Biochemist: The target is a vertebrate carbohydrate sulfotransferase: MVSRIYVEDKHKVLYCEVPKAGCSNWKRILMVLNGLAPSAYNISHDAVHYGKHLRKLDSFDLKGIHTRLNTYTKAVFVRDPMERLVSAFRDKFEHPNSYYHPVFGKAIIKKYRPNACEKAFNNGSGVKFKEFVHYLLDSHRPVGMDIHWEKVSKLCYPCLINYDFVGKFETLEEDANYFLQLIGAPKELKFPNFKDRHSSDERTSAQVVRQYLKDLTRTERQLIYDFYHLDYLMFNYTTPCFCIN

The starting minibinder is: GEFKRMLDELIEAYRIFLQSGGVSREEREDFIEFIKDQIDELFLEILMYGGVTEEEFEAMRRFIRELERRGFIDRDDLRRYLATLDFLEELQQ

Folding the sequences together gives this model.
Amino acid sequence: MVSRIYVEDKHKVLYCEVPKAGCSNWKRILMVLNGLAPSAYNISHDAVHYGKHLRKLDSFDLKGIHTRLNTYTKAVFVRDPMERLVSAFRDKFEHPNSYYHPVFGKAIIKKYRPNACEKAFNNGSGVKFKEFVHYLLDSHRPVGMDIHWEKVSKLCYPCLINYDFVGKFETLEEDANYFLQLIGAPKELKFPNFKDRHSSDERTSAQVVRQYLKDLTRTERQLIYDFYHLDYLMFNYTTPCFCIN
Amino acid sequence: GEFKRMLDELIEAYRIFLQSGGVSREEREDFIEFIKDQIDELFLEILMYGGVTEEEFEAMRRFIRELERRGFIDRDDLRRYLATLDFLEELQQ
Repeated sequence: MVSRIYVEDKHKVLYCEVPKAGCSNWKRILMVLNGLAPSAYNISHDAVHYGKHLRKLDSFDLKGIHTRLNTYTKAVFVRDPMERLVSAFRDKFEHPNSYYHPVFGKAIIKKYRPNACEKAFNNGSGVKFKEFVHYLLDSHRPVGMDIHWEKVSKLCYPCLINYDFVGKFETLEEDANYFLQLIGAPKELKFPNFKDRHSSDERTSAQVVRQYLKDLTRTERQLIYDFYHLDYLMFNYTTPCFCIN
Repeated sequence: GEFKRMLDELIEAYRIFLQSGGVSREEREDFIEFIKDQIDELFLEILMYGGVTEEEFEAMRRFIRELERRGFIDRDDLRRYLATLDFLEELQQ
């Protein structure tokens, strides 16, 4: 069942959640539209991420799912796939994390780092981006896939779900406010422009992404783009030119 | 085969998670979401390829019950997951 699609029945909206593409503020907006809060600015980070206030599409029976997929306005907000990947790596591996480091980090170092000393990486800290890329590209990857770096084509099923609106993180506020107008939201409701304070990311810009790509071979960069190929294609992102000999 | 490898990796990830100290609320919720996603992937593996032994079905049932006992999934999730496994086991036959 699709567990990434949030349902807002009052304005007949389906929203597919994409990590690292502005989903926290989108969930705040959905809570306001649903009457769960008076303003997006009154909703804490914890209430957004750990409150069970919003209903997901998989909580409905098959008839309810079918009706909503066929009659509701379906939206997804996406981000440049390489930027999203680097943002997720910085968030989960370049800051202290008592889950991602021991569970993913240890396994990644063990499999992809030559001569890894068990003692030096007991808690799984210090994963290099190149090692993380090898994990991502390995079809027999240790641990498993995680939603923060999974293909949007697999999170949101755009091959099966015909989205009426595709917004982009790069123009998030503008696209979101346009979408709110389309669905008949109250005119005073605007997409919030504050940063989520629990994100420790400096903005992952194209310049930041280039720094991480410097550690990769041309073949590795190509393989990442191949991994996200459908995301680039289906959401109209420009793929890098590989014609440079 | 691949089902057993995936299940063993998931149980190992779970054991490592339990041994980690100082886990934040965000980290625990990320792990819960990961667990639920991996259970769904295991269901898809059974559906697509089959070949899962009775022992492997029972190992997965024991793991799902452990998750509920430890509060990683609620009782409604437990019932749905066990019913799904029962269905998939019958379909495989």

Structural biologist: All structures and binding outcomes here come from computed models of the complex, not from measurements.

Biochemist: For binding to the target, is swapping binder Phe31 to Met an upgrade or a downgrade?

Structural biologist: A large predicted downgrade. Phe31, in the binder's second helix, rests against target Tyr99. With Met, the binder cannot be placed reliably, so I can only infer that the flexible side chain supports that contact poorly.

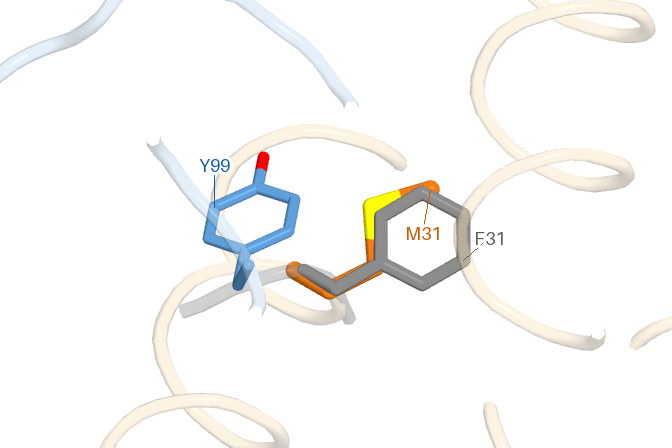
Phe31 to Met beside target Tyr99, with the old side chain gray, the new one orange and the target's residues blue. Throughout, dashed lines are the polar contacts of just the one model drawn; the discussion ignores those that don't recur across predictions.

Biochemist: How does Asp30 to Asn look for binding?

Structural biologist: Poor; predicted binding deteriorates sharply. Asp30, in the same helix, forms a salt bridge with target Lys92 and lies against target Tyr99 and Tyr100. This design has no trustworthy pose, but Asn keeps the size and removes the charge, suggesting that the salt bridge matters.

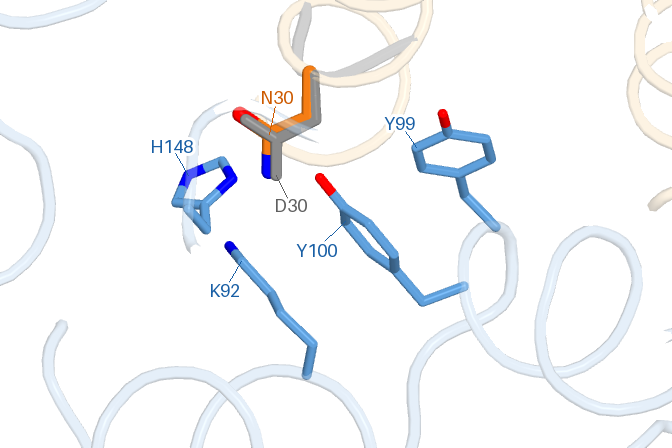
Asp30 to Asn, overlaid on the parent's pose, with target Lys92, Tyr99, Tyr100 and His148.

Biochemist: How does Val23 to Leu alter the interaction with the target?

Structural biologist: The predicted interaction is greatly diminished. Val23 sits in a binder loop against target Ser98. The longer Leu may fit that loop badly, though the modelled complex is too uncertain to show it.

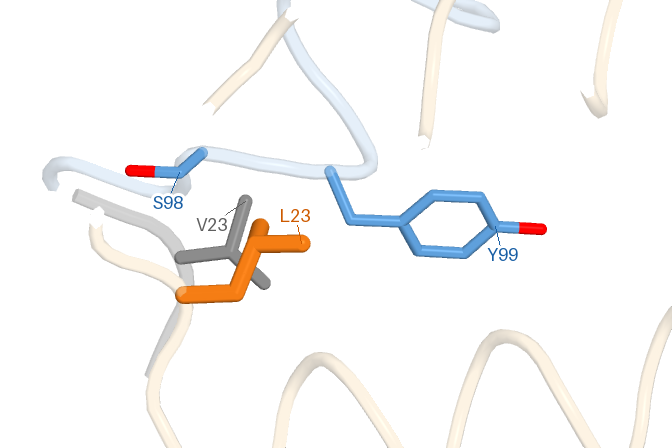
Val23 to Leu near target Ser98 and Tyr99.

Biochemist: Does Phe17 to Trp, together with Arg25 to Ala, weaken binding?

Structural biologist: Yes, severely, in the prediction. Trp17, in the first helix, still meets target Tyr99. Ala25, in the second, keeps target Tyr50 and adds Asp46 and His49. Binder Glu26 and Glu29 lose their contacts with that Tyr50, and Glu26 engages target His45 and His49 instead. The contacts rearrange, but neither swap can be blamed alone.

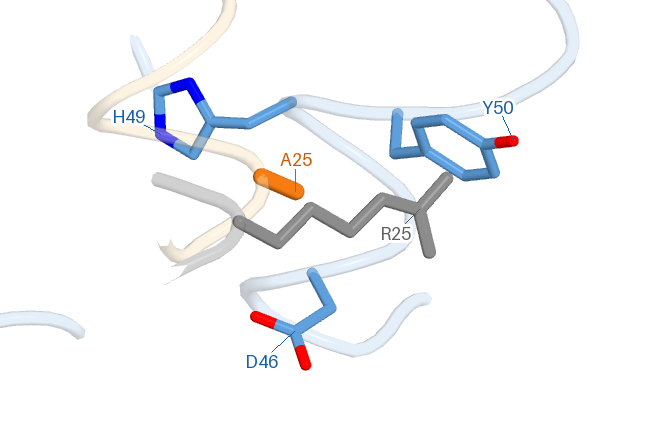
Arg25 to Ala with target Asp46, His49 and Tyr50.

Biochemist: Is Gln38 to Asn an upgrade or a downgrade?

Structural biologist: A predicted upgrade, and this design replaces the start as the parent. Both amides hydrogen-bond from the second helix to the backbone of target Met145. Binder Arg5 now contacts target His140 and the Arg141 backbone, while binder Glu9 meets target Pro142. The shorter side chain may let this target loop settle closer.

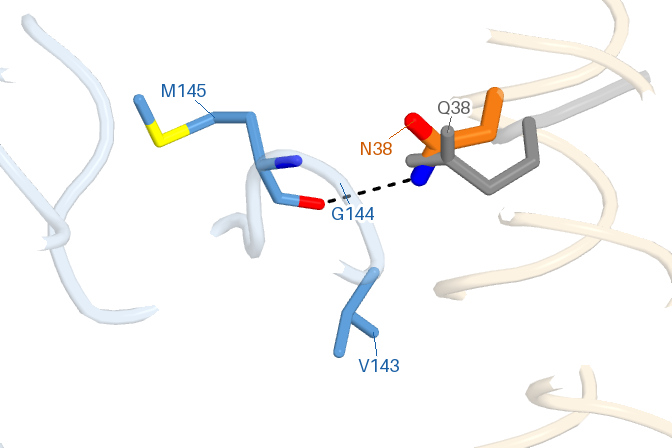
Gln38 to Asn beside target Val143, Gly144 and Met145.

Biochemist: How does Arg5 to Asn look?

Structural biologist: Poor; computed binding falls steeply. From the first helix, Arg5 lies against target His140 and hydrogen-bonds to the backbone there and at Arg141. Asn makes no consistent contact, probably because it lacks the reach.

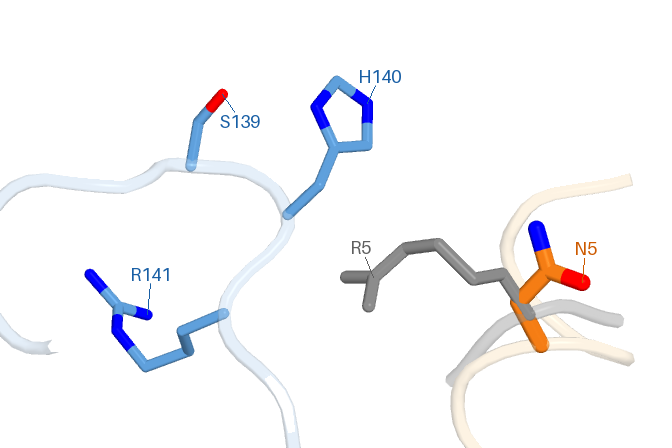
Arg5 to Asn with target Ser139, His140 and Arg141.

Biochemist: Tell me how Phe17 to Gln alters the interaction.

Structural biologist: It is much diminished in the model. Gln still touches target Tyr99, but a polar amide probably replaces the phenyl ring poorly. Binder Gly21 also loses its backbone hydrogen bond to target Ser98, and a new salt bridge from binder Glu33 to target Lys56 does not compensate.

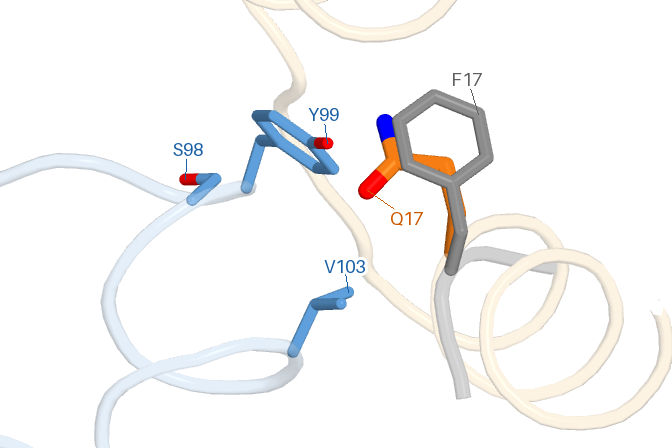
Phe17 to Gln near target Ser98, Tyr99 and Val103.

Biochemist: Does Leu10 to Phe weaken binding?

Structural biologist: Yes, a large loss is predicted. Leu10, in the first helix, only grazes target Val143, and Phe has no lasting target contact. Binder Phe34 and Asn38 both lose their hold on target Met145, so the added bulk may disturb neighbouring side chains.

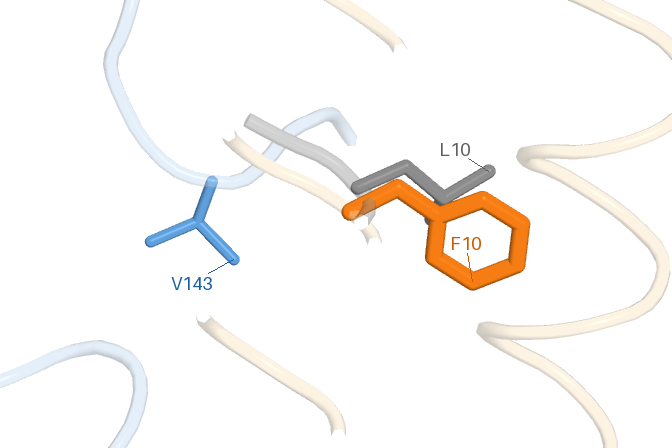
Leu10 to Phe near target Val143.

Biochemist: Is Ser20 to Gln with Asp40 to Glu an upgrade or a downgrade?

Structural biologist: An upgrade in predicted binding, so both swaps enter the parent. In the binder's loop, Ser20 and Gly21 had hydrogen bonds to target Ser98; both go, and Gln20 leans on target Pro102. In the second helix, Asp40 has no regular partner, whereas Glu brushes target Met1 and Ser3. Extra reach may help at either site, but their contributions cannot be separated.

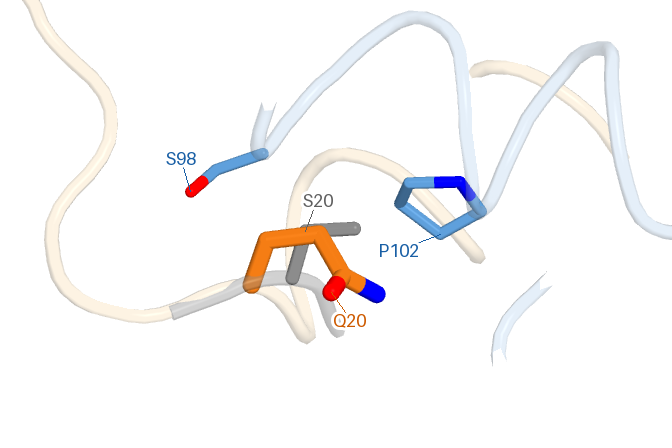
Ser20 to Gln with target Ser98 and Pro102.

Biochemist: How does Asp37 to His look for binding?

Structural biologist: Promising: predicted binding improves, and this becomes the parent. Asp37, in the second helix, only skims target Arg4 and Ile147. His nestles against target Met145, Ile147 and Glu150, hydrogen-bonding to the last. A ring that can donate a hydrogen bond plausibly suits this partly greasy, partly acidic patch. Salt bridges also appear from binder Glu33 to target Lys56 and from binder Arg80 to target Asp58.

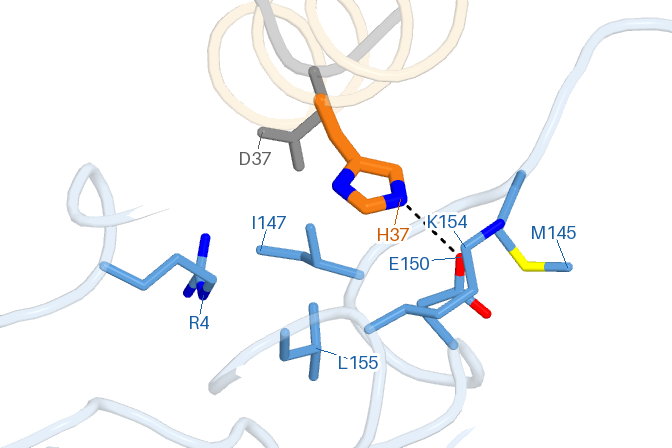
Asp37 to His among target Arg4, Met145, Ile147 and Glu150.

Biochemist: What does Arg25 to Glu do to the interaction?

Structural biologist: It leaves the predicted interaction essentially unaltered, and the parent stays. Arg25 lies against target Tyr50, which Glu hardly reaches. Neither that contact nor the positive charge seems essential.

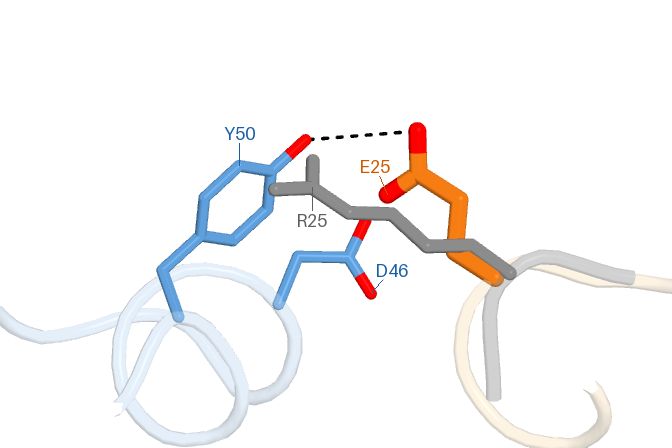
Arg25 to Glu near target Asp46 and Tyr50.

Biochemist: Does Gln20 to Arg, with Glu29 to Gln, weaken binding?

Structural biologist: No, predicted binding looks unaffected, and neither swap is kept. Arg20 retains target Pro102, and Gln29, in the second helix, retains target Tyr50. Arg20 approaches the like-charged target Lys106, and binder Glu33 loses its bridge to target Lys56, with no evident net cost.

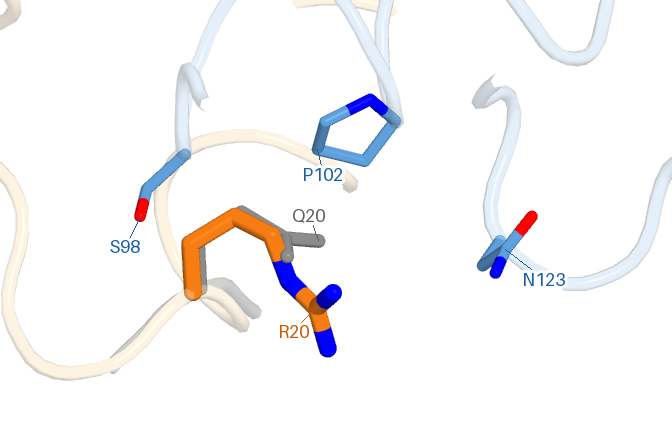
Gln20 to Arg with target Ser98, Pro102 and Asn123.

Biochemist: Is Glu9 to Asn an upgrade or a downgrade?

Structural biologist: Neither; the model gives a sideways move, so Glu9 stays. From the first helix, it touches target Pro142 and Val143 and hydrogen-bonds to the latter's backbone. Asn keeps only the packing against Val143, suggesting the rest is dispensable.

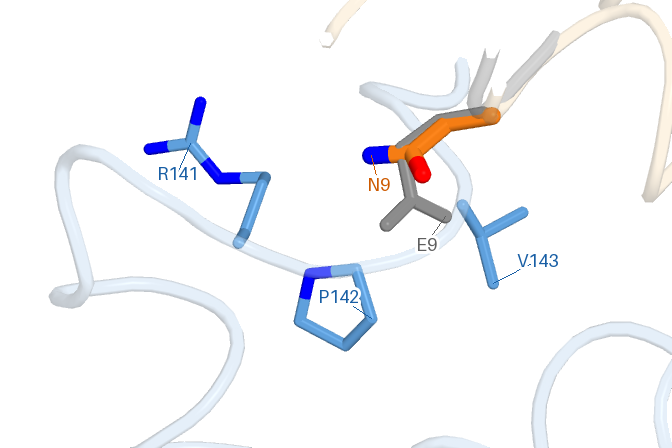
Glu9 to Asn beside target Arg141, Pro142 and Val143.

Biochemist: How does Gly22 to Lys plus Glu29 to Tyr look?

Structural biologist: Unremarkable, with computed binding about unchanged and the parent retained. Binder loop position 22 makes only glancing contact with target Ser98 either way, and Tyr29 rests on target Tyr50 as Glu does.

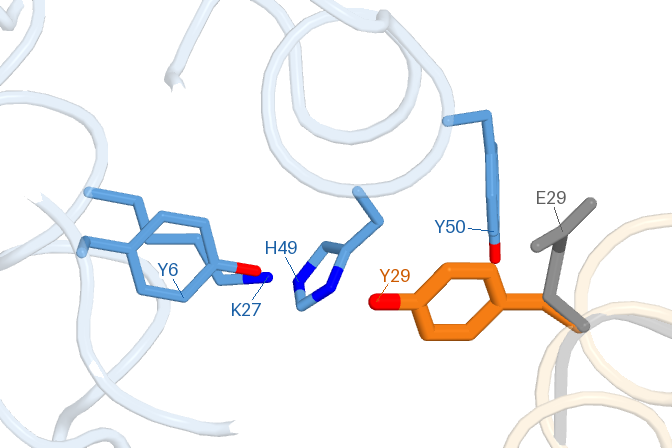
Glu29 to Tyr with target Tyr6, Lys27, His49 and Tyr50.

Biochemist: How do Leu10 to Val and Phe34 to Leu together alter the interaction?

Structural biologist: It is predicted to be greatly diminished. Phe34, in the second helix, spans target Phe104 and the loop from Val143 to Asp146; Leu reaches only Phe104. Val10 still grazes target Val143, while binder Arg5 loses its hydrogen bonds to the target backbone. Losing the broad ring is a plausible cause, but Val10 may contribute too.

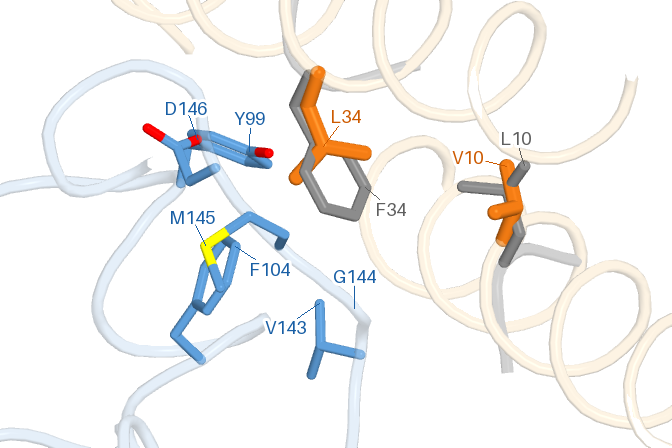
Phe34 to Leu and Leu10 to Val with target Tyr99, Phe104 and Val143 through Asp146.

Biochemist: Does Glu33 to Ser weaken binding?

Structural biologist: No, modelled binding looks unaffected, and the parent stays. In the second helix, Ser keeps the contact with target Ile147 but gives up salt bridges to target Arg4 and Lys56. Those may earn little because water competes for the charges.

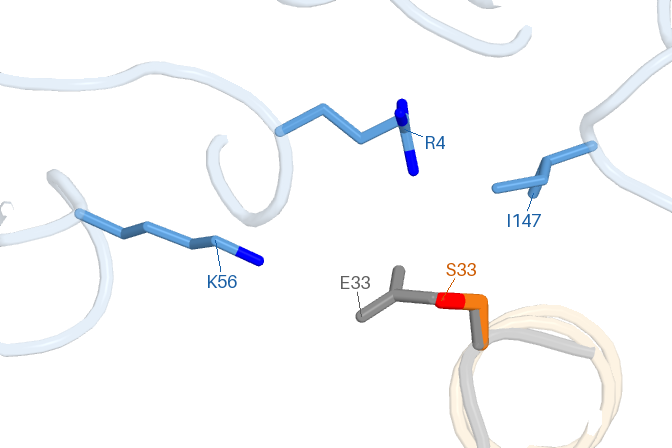
Glu33 to Ser with target Arg4, Lys56 and Ile147.

Biochemist: Is Phe31 to Leu an upgrade or a downgrade?

Structural biologist: Neither, by prediction, so Phe31 stays. Leu also sits against target Tyr99, so an aromatic ring seems unnecessary. Its branched shape may fit better than Met's, though that swap was made in a different parent.

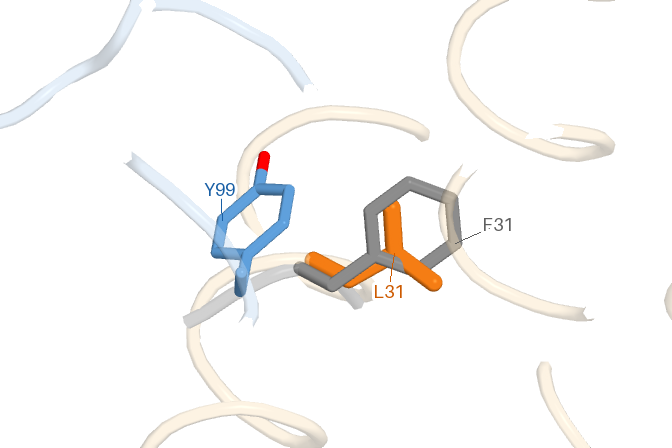
Phe31 to Leu beside target Tyr99.

Biochemist: Which design ranks best overall?

Structural biologist: The one carrying Ser20 to Gln, Asp37 to His, Gln38 to Asn and Asp40 to Glu. It has a confidently modelled interface and far better predicted binding than the start.

Its sequence is: GEFKRMLDELIEAYRIFLQQGGVSREEREDFIEFIKHNIEELFLEILMYGGVTEEEFEAMRRFIRELERRGFIDRDDLRRYLATLDFLEELQQ

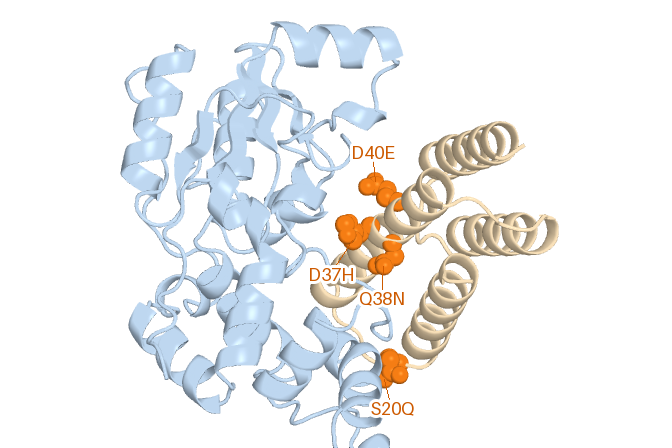
The final complex, with the target pale blue, the binder pale orange and side chains that differ from the start as orange spheres.

Biochemist: What does this target want from a binder?

Structural biologist: The predictions favor a grip on two neighbouring regions. Around target Tyr99, they favor binder Phe17, Phe or Leu at 31, and a negatively charged Asp30 facing target Lys92. Along the target stretch from His140 to Glu150, they favor a long Arg5 and a short Asn38 for backbone hydrogen bonds, His37 for packing and hydrogen bonding, and probably the broad ring of Phe34. Binder Gln20 and Glu40 are favored as a pair.

Binder positions 9, 22, 25, 29 and 33 each tolerate some change, even in charge. The models argue against neutralizing Asp30, shortening Arg5, or placing Gln at 17, Met at 31, Phe at 10 or Leu at 23. They also disfavor Trp17 with Ala25, and Val10 with Leu34.